The target, the chaperone protein Skp: MKKWLLAAGLGLALATSAQAADKIAIVNMGSLFQQVAQKTGVSNTLENEFKGRASELQRMETDLQAKMKKLQSMKAGSDRTKLEKDVMAQRQTFAQKAQAFEQDRARRSNEERGKLVTRIQTAVKSVANSQDIDLVVDANAVAYNSSDVKDITADVLKQVK

The starting design, a 93-residue minibinder: SREELARMRESMRAVIAGLPGPEREEMRRLVEQAYDRAEELLARGVKPYMIILYSVAFQVGDARVQLGPTSPPEARQQILQALRERLEELRAV

Here is the predicted structure of the unmutated complex.
Amino acid sequence: MKKWLLAAGLGLALATSAQAADKIAIVNMGSLFQQVAQKTGVSNTLENEFKGRASELQRMETDLQAKMKKLQSMKAGSDRTKLEKDVMAQRQTFAQKAQAFEQDRARRSNEERGKLVTRIQTAVKSVANSQDIDLVVDANAVAYNSSDVKDITADVLKQVK
Amino acid sequence: SREELARMRESMRAVIAGLPGPEREEMRRLVEQAYDRAEELLARGVKPYMIILYSVAFQVGDARVQLGPTSPPEARQQILQALRERLEELRAV
């Protein structure tokens, strides 16, 4: 049983709400993640990390297209057969490197996302402690909150380094 | 920059136009949507996720070099699915 998210089953806690509003806050986790990612330059970091591999793959593709076009104009013979084998090997190498690029890109993106989530969670804890808040809920996970519920998104954003 | 993004988009259109097979129009649609999203992010001052656009480009390039008239349907569908995943990733930025 989720203690707080079962609010329908915990309606008794809301009925006894002598201490409710000042101890519960919301935060927009999606907005925070977007703004923190932009502030820290994660996109630039990842782009720079992969730029060299991207350039290599682009050159390999251009080279391969040129060889495939050359094959179209060659008559049968040992020279054509040799180029066909080279093209076949290069197709395989390109596919392997393109797949490795995507796998590494996805892994690195997930790693950087995890780091940002951790930094955001640390900042939320810090703000909640300094404001005597007992529970912080993602604004996108609640069915309803009044305008009286404290929104700490801006305070959390200031705390994230 | 906007100019670099436009140049990349035109390059993708040229590669896709040369592709064989029935999936060309769906691939064109997915790629156009990816570049539309990147321009939307740029207009909002969010740097486009160029690394995802590189992945889109290499998947289109893989189709260009791997697929022929006799290629099995599974190979074509795998590339289309990978492009859909990249588009979803861009939309989540």
């Amino acid at each position: 049983m989720k203690k707080w998210l079962l609010a329908a089953g915990l309606g008794l806690a809301l009925a006894t709400s002598a201490q409710a509003a000042d101890k519960i806050a919301i935060v927009n986790m999606g907005s925070l993640f977007q703004q923190v990612a932009q502030k820290t330059g994660v996109s630039n970091t990842l782009e720079n990390e992969f730029k060299g591999r991207a350039s290599e793959l682009q050159r390999m593709e251009t080279d391969l297209q040129a060889k495939m076009k050359k094959l179209q104009s060659m008559k049968a013979g040992s020279d054509r057969t040799k180029l066909e084998k080279d093209v076949m090997a290069q197709r395989q190498t390109f596919a392997q490197k393109a797949q490795a690029f995507e796998q590494d890109r996805a892994r690195r993106s997930n790693e950087e996302r995890g780091k940002l989530v951790t930094r955001i969670q640390t900042a939320v804890k810090s703000v909640a402690n300094s404001q005597d808040i007992d529970l912080v809920v993602d604004a996108n996970a609640v069915a309803y909150n009044s305008s009286d519920v404290k929104d700490i998104t801006a305070d959390v954003l200031k705390q994230v380094k | 920059s906007r100019e670099e993004l436009a140049r990349m988009r035109e390059s993708m259109r040229a590669v896709i136009a040369g592709l064989p097979g029935p999936e060309r129009e769906e691939m064109r649609r997915l790629v156009e949507q990816a570049y539309d999203r990147a321009e939307e992010l740029l207009a909002r001052g969010v740097k486009p996720y160029m690394i995802i656009l590189y992945s889109v480009a290499f998947q289109v390039g893989d189709a260009r070099v791997q697929l022929g008239p006799t290629s099995p349907p599974e190979a074509r569908q795998q590339i289309l699915q990978a492009l859909r995943e990249r588009l979803e990733e861009l939309r989540a930025v």

The site is a helical surface of Skp where hydrophobic residues (Leu46, Phe50, Leu57, Phe94, Phe101) lie among charged ones (Glu47, Glu61, Glu102, Arg105). The binder meets it with helix 3, the preceding loop and part of helix 4. Each trial mutates the current lead, the best binder so far. All structures and outcomes here are computed predictions, with no experiment behind them.

## Trial 1

What does Gly61Arg do in helix 3?

It is predicted to boost binding. Glycine only grazes Skp's Glu61, whereas arginine packs against it and forms a salt bridge, the likely source of the gain. The binder's Asp62 also settles against Skp's Phe94. This variant becomes the current lead.

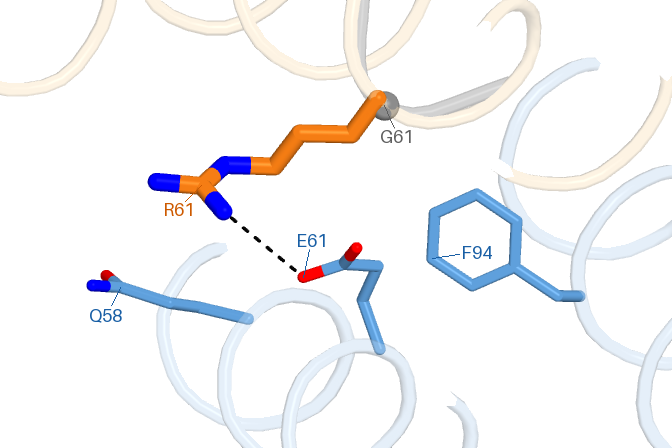
Gly61Arg, with the old residue gray, the new one orange, and Skp's Gln58, Glu61 and Phe94 blue. Dashes in these pictures mark polar contacts in a single prediction; the description keeps to bonds found in a majority of the models.

## Trial 2

How does Ile52Gly, in the same helix, fare?

Predicted binding diminishes. Both residues merely brush Skp's Arg105, and the binder gains polar contacts elsewhere, so contacts do not explain the loss. Flexible glycine may destabilize the helix.

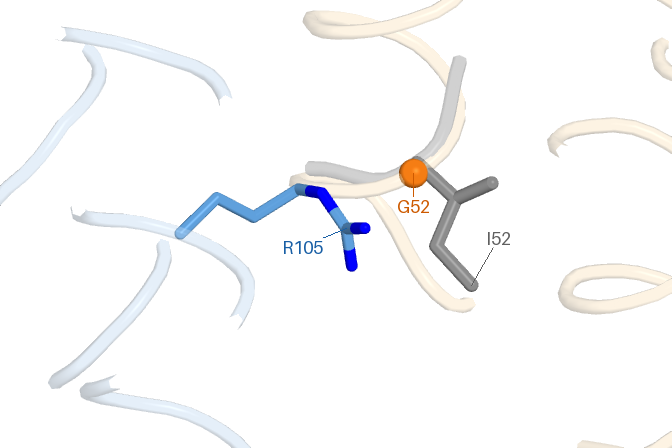
Ile52Gly beside Skp's Arg105.

## Trial 3

What follows from Tyr54Ile in helix 3?

Binding is predicted to diminish sharply. Tyrosine rests against Skp's Ala54 and Phe101, while isoleucine keeps only Phe101. The shorter, branched side chain probably cannot span the surface that the ring covers.

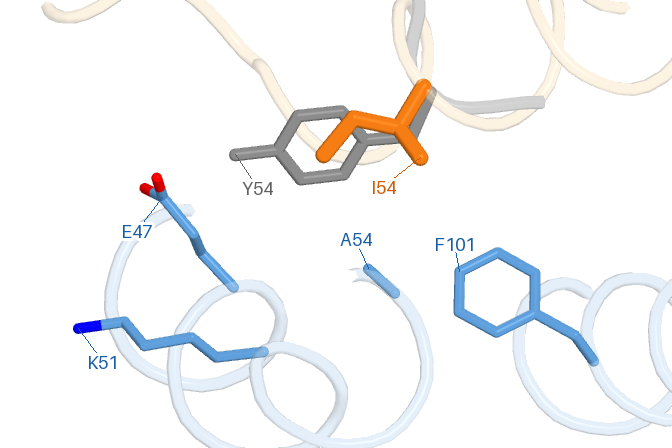
Tyr54Ile with Skp's Glu47, Lys51, Ala54 and Phe101.

## Trial 4

What happens when helix 3 carries Phe58Trp/Asp62Met/Arg64Tyr?

The combination is predicted to diminish binding greatly. In the current lead, Phe58 lies against Skp's Ala54, Leu57, Gln58 and Phe101, Asp62 meets Skp's Phe94, and Arg64 pairs with Skp's Glu61. The variant cannot be placed reliably. Crowding or a lost salt bridge could be responsible, but no single mutation can be blamed.

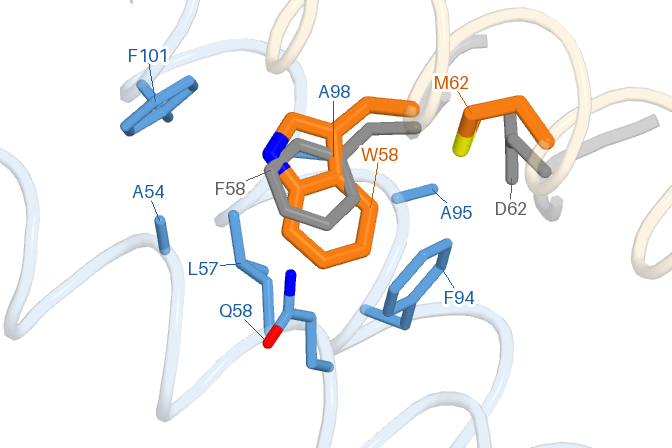
Phe58Trp/Asp62Met among Skp's Ala54, Leu57, Phe94 and Phe101.

## Trial 5

What about Ile51Asp/Tyr54Asn/Glu89Phe, across helices 3 and 4?

Modelled binding diminishes steeply, and the variant's position on Skp is uncertain. Beforehand, the binder's Ile51 and Tyr54 cover Skp's Leu46, Phe50, Ala54 and Phe101, and its Glu89 pairs with Skp's Arg105. Packing and charge change together, so their effects cannot be separated.

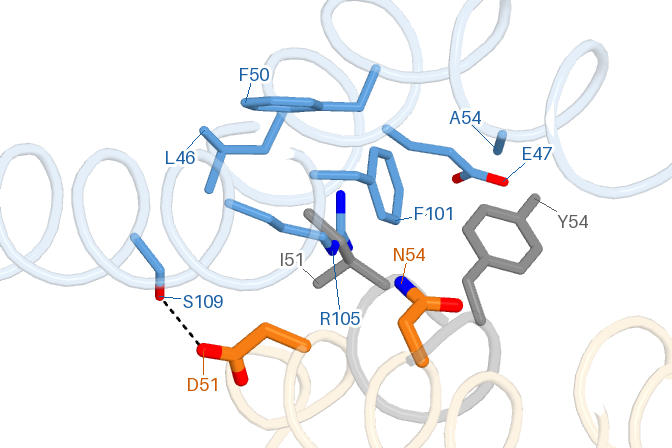
Ile51Asp/Tyr54Asn with Skp's Leu46, Phe50, Phe101 and Arg105.

## Trial 6

How does the end of helix 3 respond to Gln66Arg?

The mutation is predicted to diminish binding. Glutamine makes backbone-involving hydrogen bonds with Skp's Arg91; arginine loses them and only skims Skp's Ala95. The binder's Asp62 and Arg86 lose packing too. A neutral amide seems to suit this spot better than another positive charge.

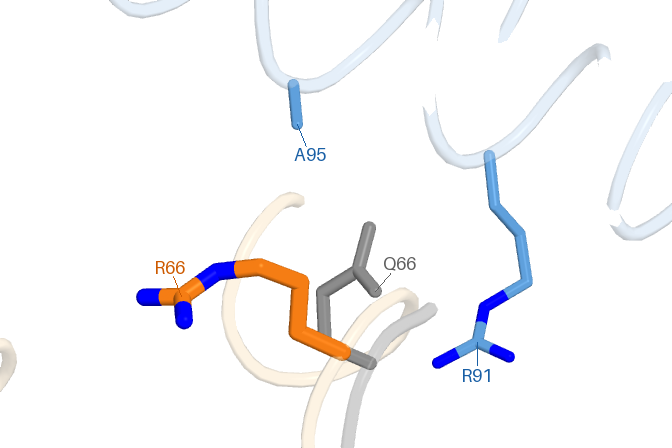
Gln66Arg near Skp's Arg91 and Ala95.

## Trial 7

What is the effect of Arg86Phe in helix 4?

It is predicted to diminish binding severely. Arginine lies against Skp's Glu102 in a salt bridge, and the variant has no dependable bound structure. Phenylalanine cannot pair with a carboxylate, which plausibly explains the loss.

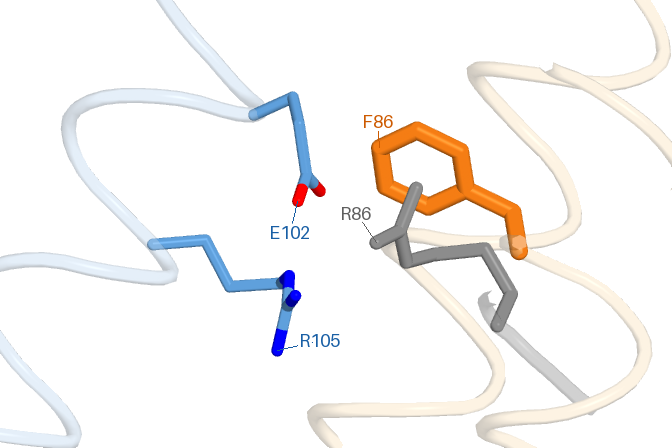
Arg86Phe laid onto the earlier design's pose, with Skp's Glu102 and Arg105.

## Trial 8

What does Arg64Tyr do alone?

Binding is predicted to diminish. From helix 3, arginine forms a salt bridge with Skp's Glu61 and leans on its Gln65. Tyrosine gives up both for a glancing contact with Skp's Met68, apparently a poor exchange.

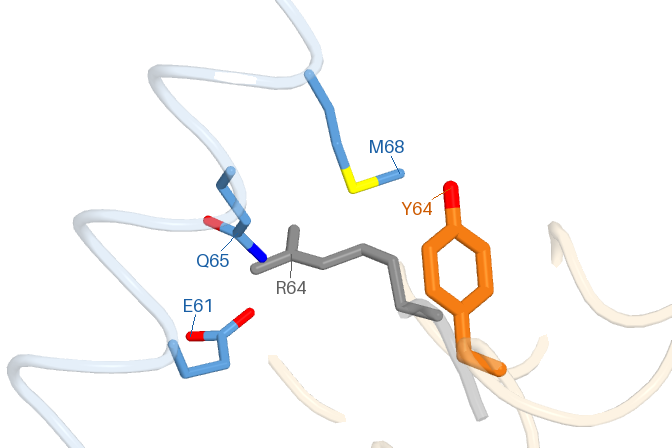
Arg64Tyr with Skp's Glu61, Gln65 and Met68.

## Trial 9

And Arg64Leu?

Here predicted binding diminishes sharply. Leucine loses the salt bridge and hardly reaches Skp's Gln65, while the binder's Gln66 loses a hydrogen bond to Skp's Arg91. Both replacements suggest that this position needs reach and positive charge.

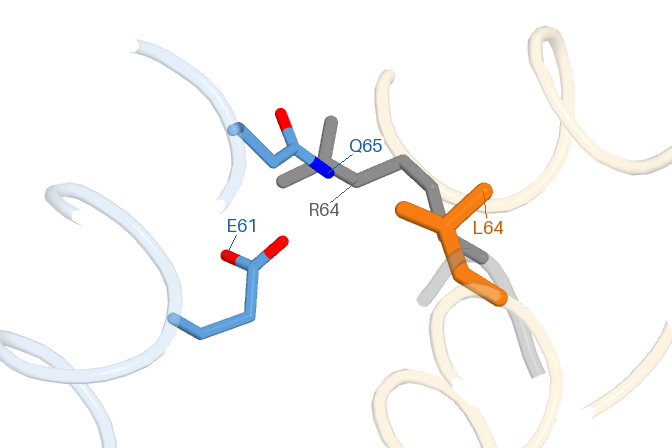
Arg64Leu beside Skp's Glu61 and Gln65.

## Trial 10

Where does Asp62Ala, in helix 3, take the design?

It is predicted to boost binding, and joins the current lead. Alanine touches Skp's Phe94 less than aspartate does, but removing a charge beside that ring may help. Nearby, the binder's Arg61 gains packing with Skp's Gln58, and its Val65 trades packing with Skp's Arg91 for Skp's Glu61.

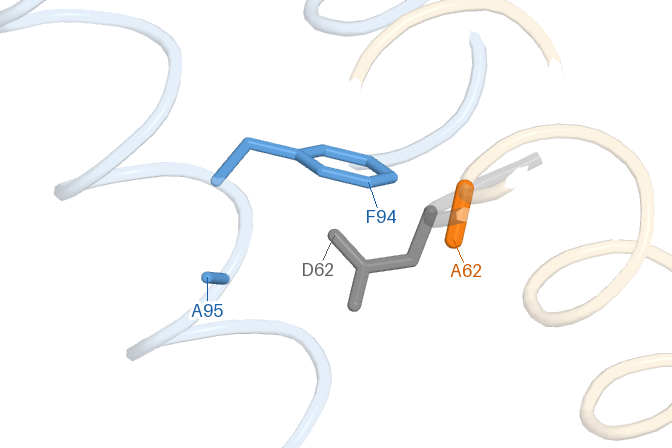
Asp62Ala next to Skp's Phe94 and Ala95.

## Trial 11

What do the loop mutations Gly45Ile/Lys47His/Leu67Ile do?

Together they are predicted to diminish binding. Binder position 45 loses its backbone hydrogen bond to Skp's Gln38. Position 47 exchanges bonds with Skp's Asn44 and Glu47 for packing against its Ser43, and position 67 has no lasting contact either way. The lost polar bonds may matter, though no mutation is isolated.

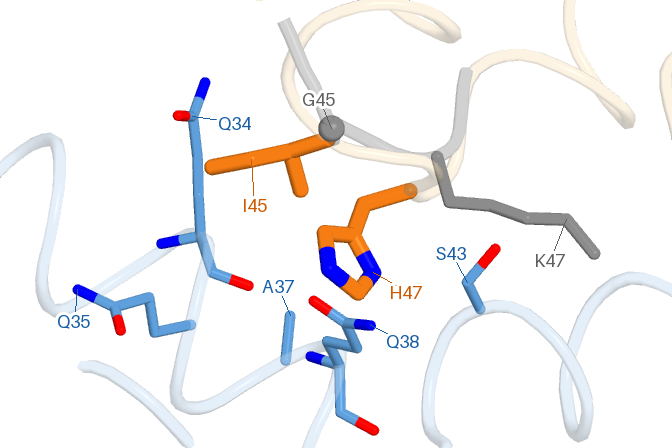
Gly45Ile/Lys47His near Skp's Gln34, Gln38 and Ser43, with the old binder laid onto the new pose.

## Trial 12

How does Glu89Gln play out in helix 4?

Predicted binding diminishes greatly, and no trustworthy bound arrangement emerges. Glutamate forms a salt bridge with Skp's Arg105. Glutamine is similar in size but neutral, so the charge is probably what counts.

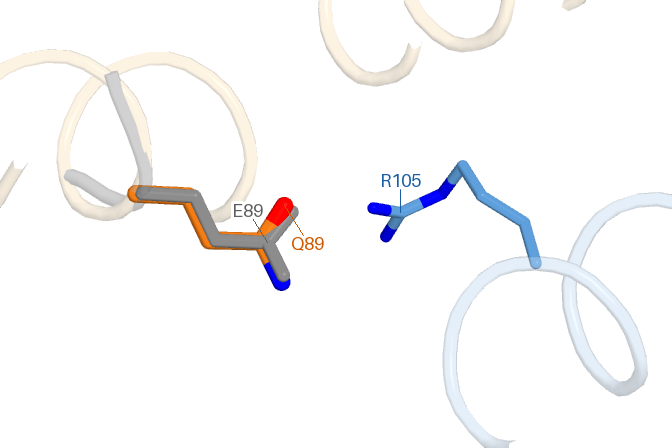
Glu89Gln laid onto the earlier design's pose, beside Skp's Arg105.

## Trial 13

What does Ile51Asp do by itself?

Binding gets a predicted boost, and the mutation is carried forward. Isoleucine contacts Skp's Leu46, Phe50 and Arg105. Aspartate keeps Leu46 and Arg105 and adds a salt bridge to the latter, the likely benefit, while the binder's Tyr54 takes over Skp's Phe50. The loss in trial 5 therefore probably stems from the other mutations or the combination.

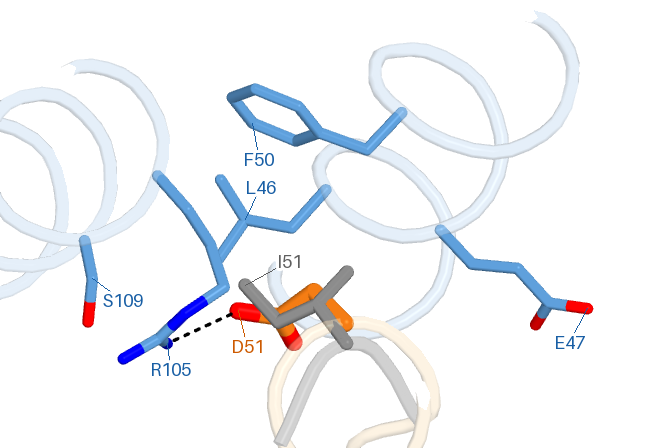
Ile51Asp among Skp's Leu46, Phe50 and Arg105.

## Trial 14

What comes of Ser55Ala in helix 3?

Predicted binding is essentially unchanged, and serine stays. A hydrogen bond to Skp's Glu102 gives way to packing against its Arg105, so that bond appears dispensable.

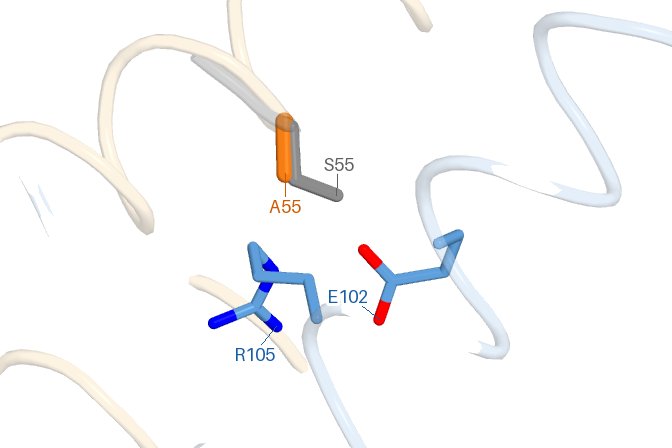
Ser55Ala with Skp's Glu102 and Arg105.

## Trial 15

How does Val15Ile/Lys47Gln/Phe58Ile compare with the current lead?

It is predicted to boost binding, and all three mutations are kept. Binder position 15, in helix 1, makes no lasting contact with Skp, and position 47 loses its hydrogen bond to Skp's Asn44. At position 58, isoleucine retains Skp's Leu57 and Phe101 and swaps its Ala54 for Ala98. The binder's Arg61 gains a hydrogen bond to Skp's Thr62. Helix 3 may sit more snugly, but the credit cannot be divided.

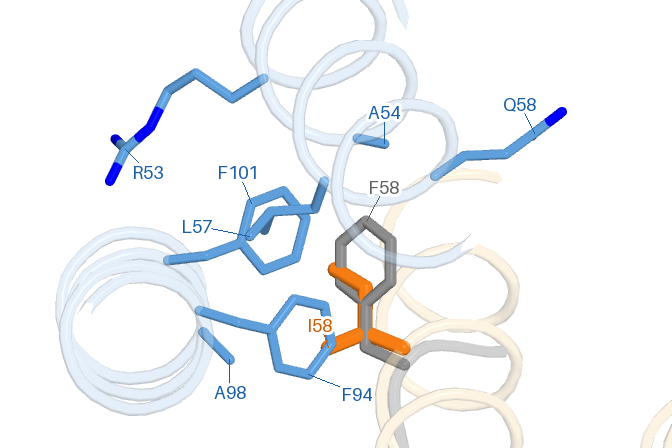
Phe58Ile among Skp's Ala54, Leu57, Ala98 and Phe101.

## Trial 16

What happens with Ala62Gly?

Modelled binding holds about level, and alanine remains. Alanine now rests against Skp's Phe94, which glycine scarcely reaches. This fits the idea that losing aspartate matters more here than keeping a methyl group.

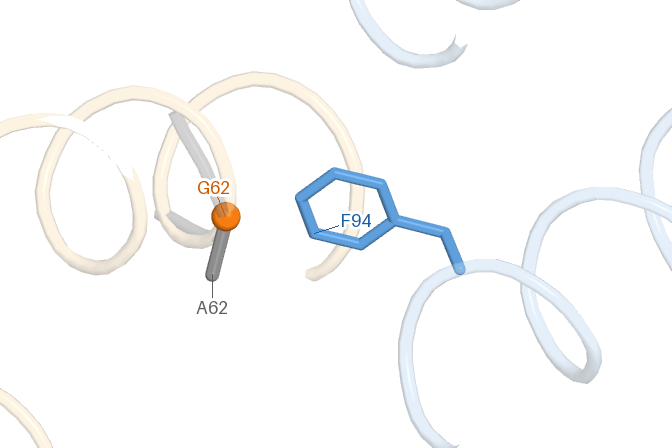
Ala62Gly beside Skp's Phe94.

## Trial 17

What does Gln47His do in the loop?

It makes little difference to predicted binding, so glutamine stays. Glutamine only brushes Skp's Ser43 and Asn44; histidine packs against both and hydrogen-bonds to Skp's Ser43 and Glu47. The binder's Ala62 loses its packing with Skp's Phe94, and the added contacts bring no net benefit.

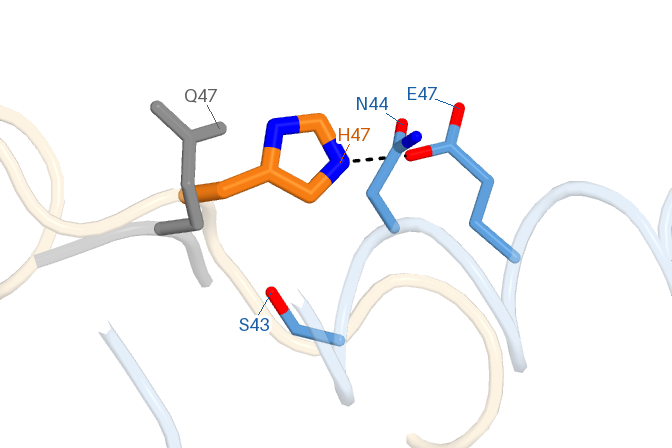
Gln47His with Skp's Ser43, Asn44 and Glu47.

## Trial 18

How does Arg86Lys fare in helix 4?

Binding is predicted to stay about the same, and arginine is retained. Lysine preserves the salt bridge with Skp's Glu102. Set beside Arg86Phe, this suggests that positive charge matters more than the exact side chain.

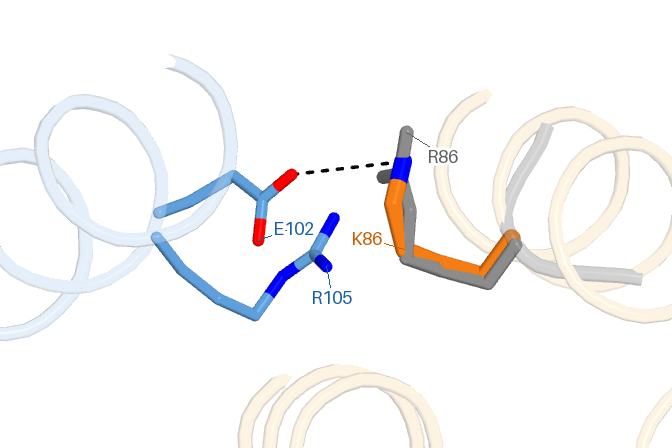
Arg86Lys near Skp's Glu102 and Arg105.

## The overall best

The lead from trial 15 ranks highest. It carries Val15Ile/Lys47Gln/Ile51Asp/Phe58Ile/Gly61Arg/Asp62Ala, which together are predicted to boost binding greatly over the start.

Its sequence: SREELARMRESMRAIIAGLPGPEREEMRRLVEQAYDRAEELLARGVQPYMDILYSVAIQVRAARVQLGPTSPPEARQQILQALRERLEELRAV

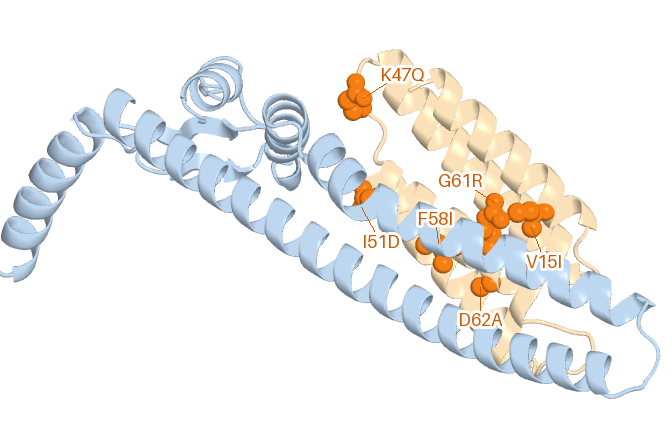
The final complex, with Skp pale blue, the binder pale orange, and side chains that differ from the start as orange spheres.

## What does Skp want from a binder?

The predictions favor a hydrophobic center flanked by matched charges. On binder helix 3, that means a broad aromatic residue at 54 and a hydrophobic one at 58, both against Skp's Phe101. On one flank, binder arginines at 61 and 64 pair with Skp's Glu61. On the other, acidic binder residues at 51 and 89 pair with Skp's Arg105, and arginine or lysine at 86 meets Skp's Glu102. The models also favor a small, uncharged residue at binder position 62 and glutamine at 66, while tolerating alanine at 55 and histidine at 47.

They weigh against neutral replacements at binder positions 64, 86 and 89, shrinking Tyr54, arginine at 66 and glycine at 52. Extra contacts alone do not ensure better predicted binding.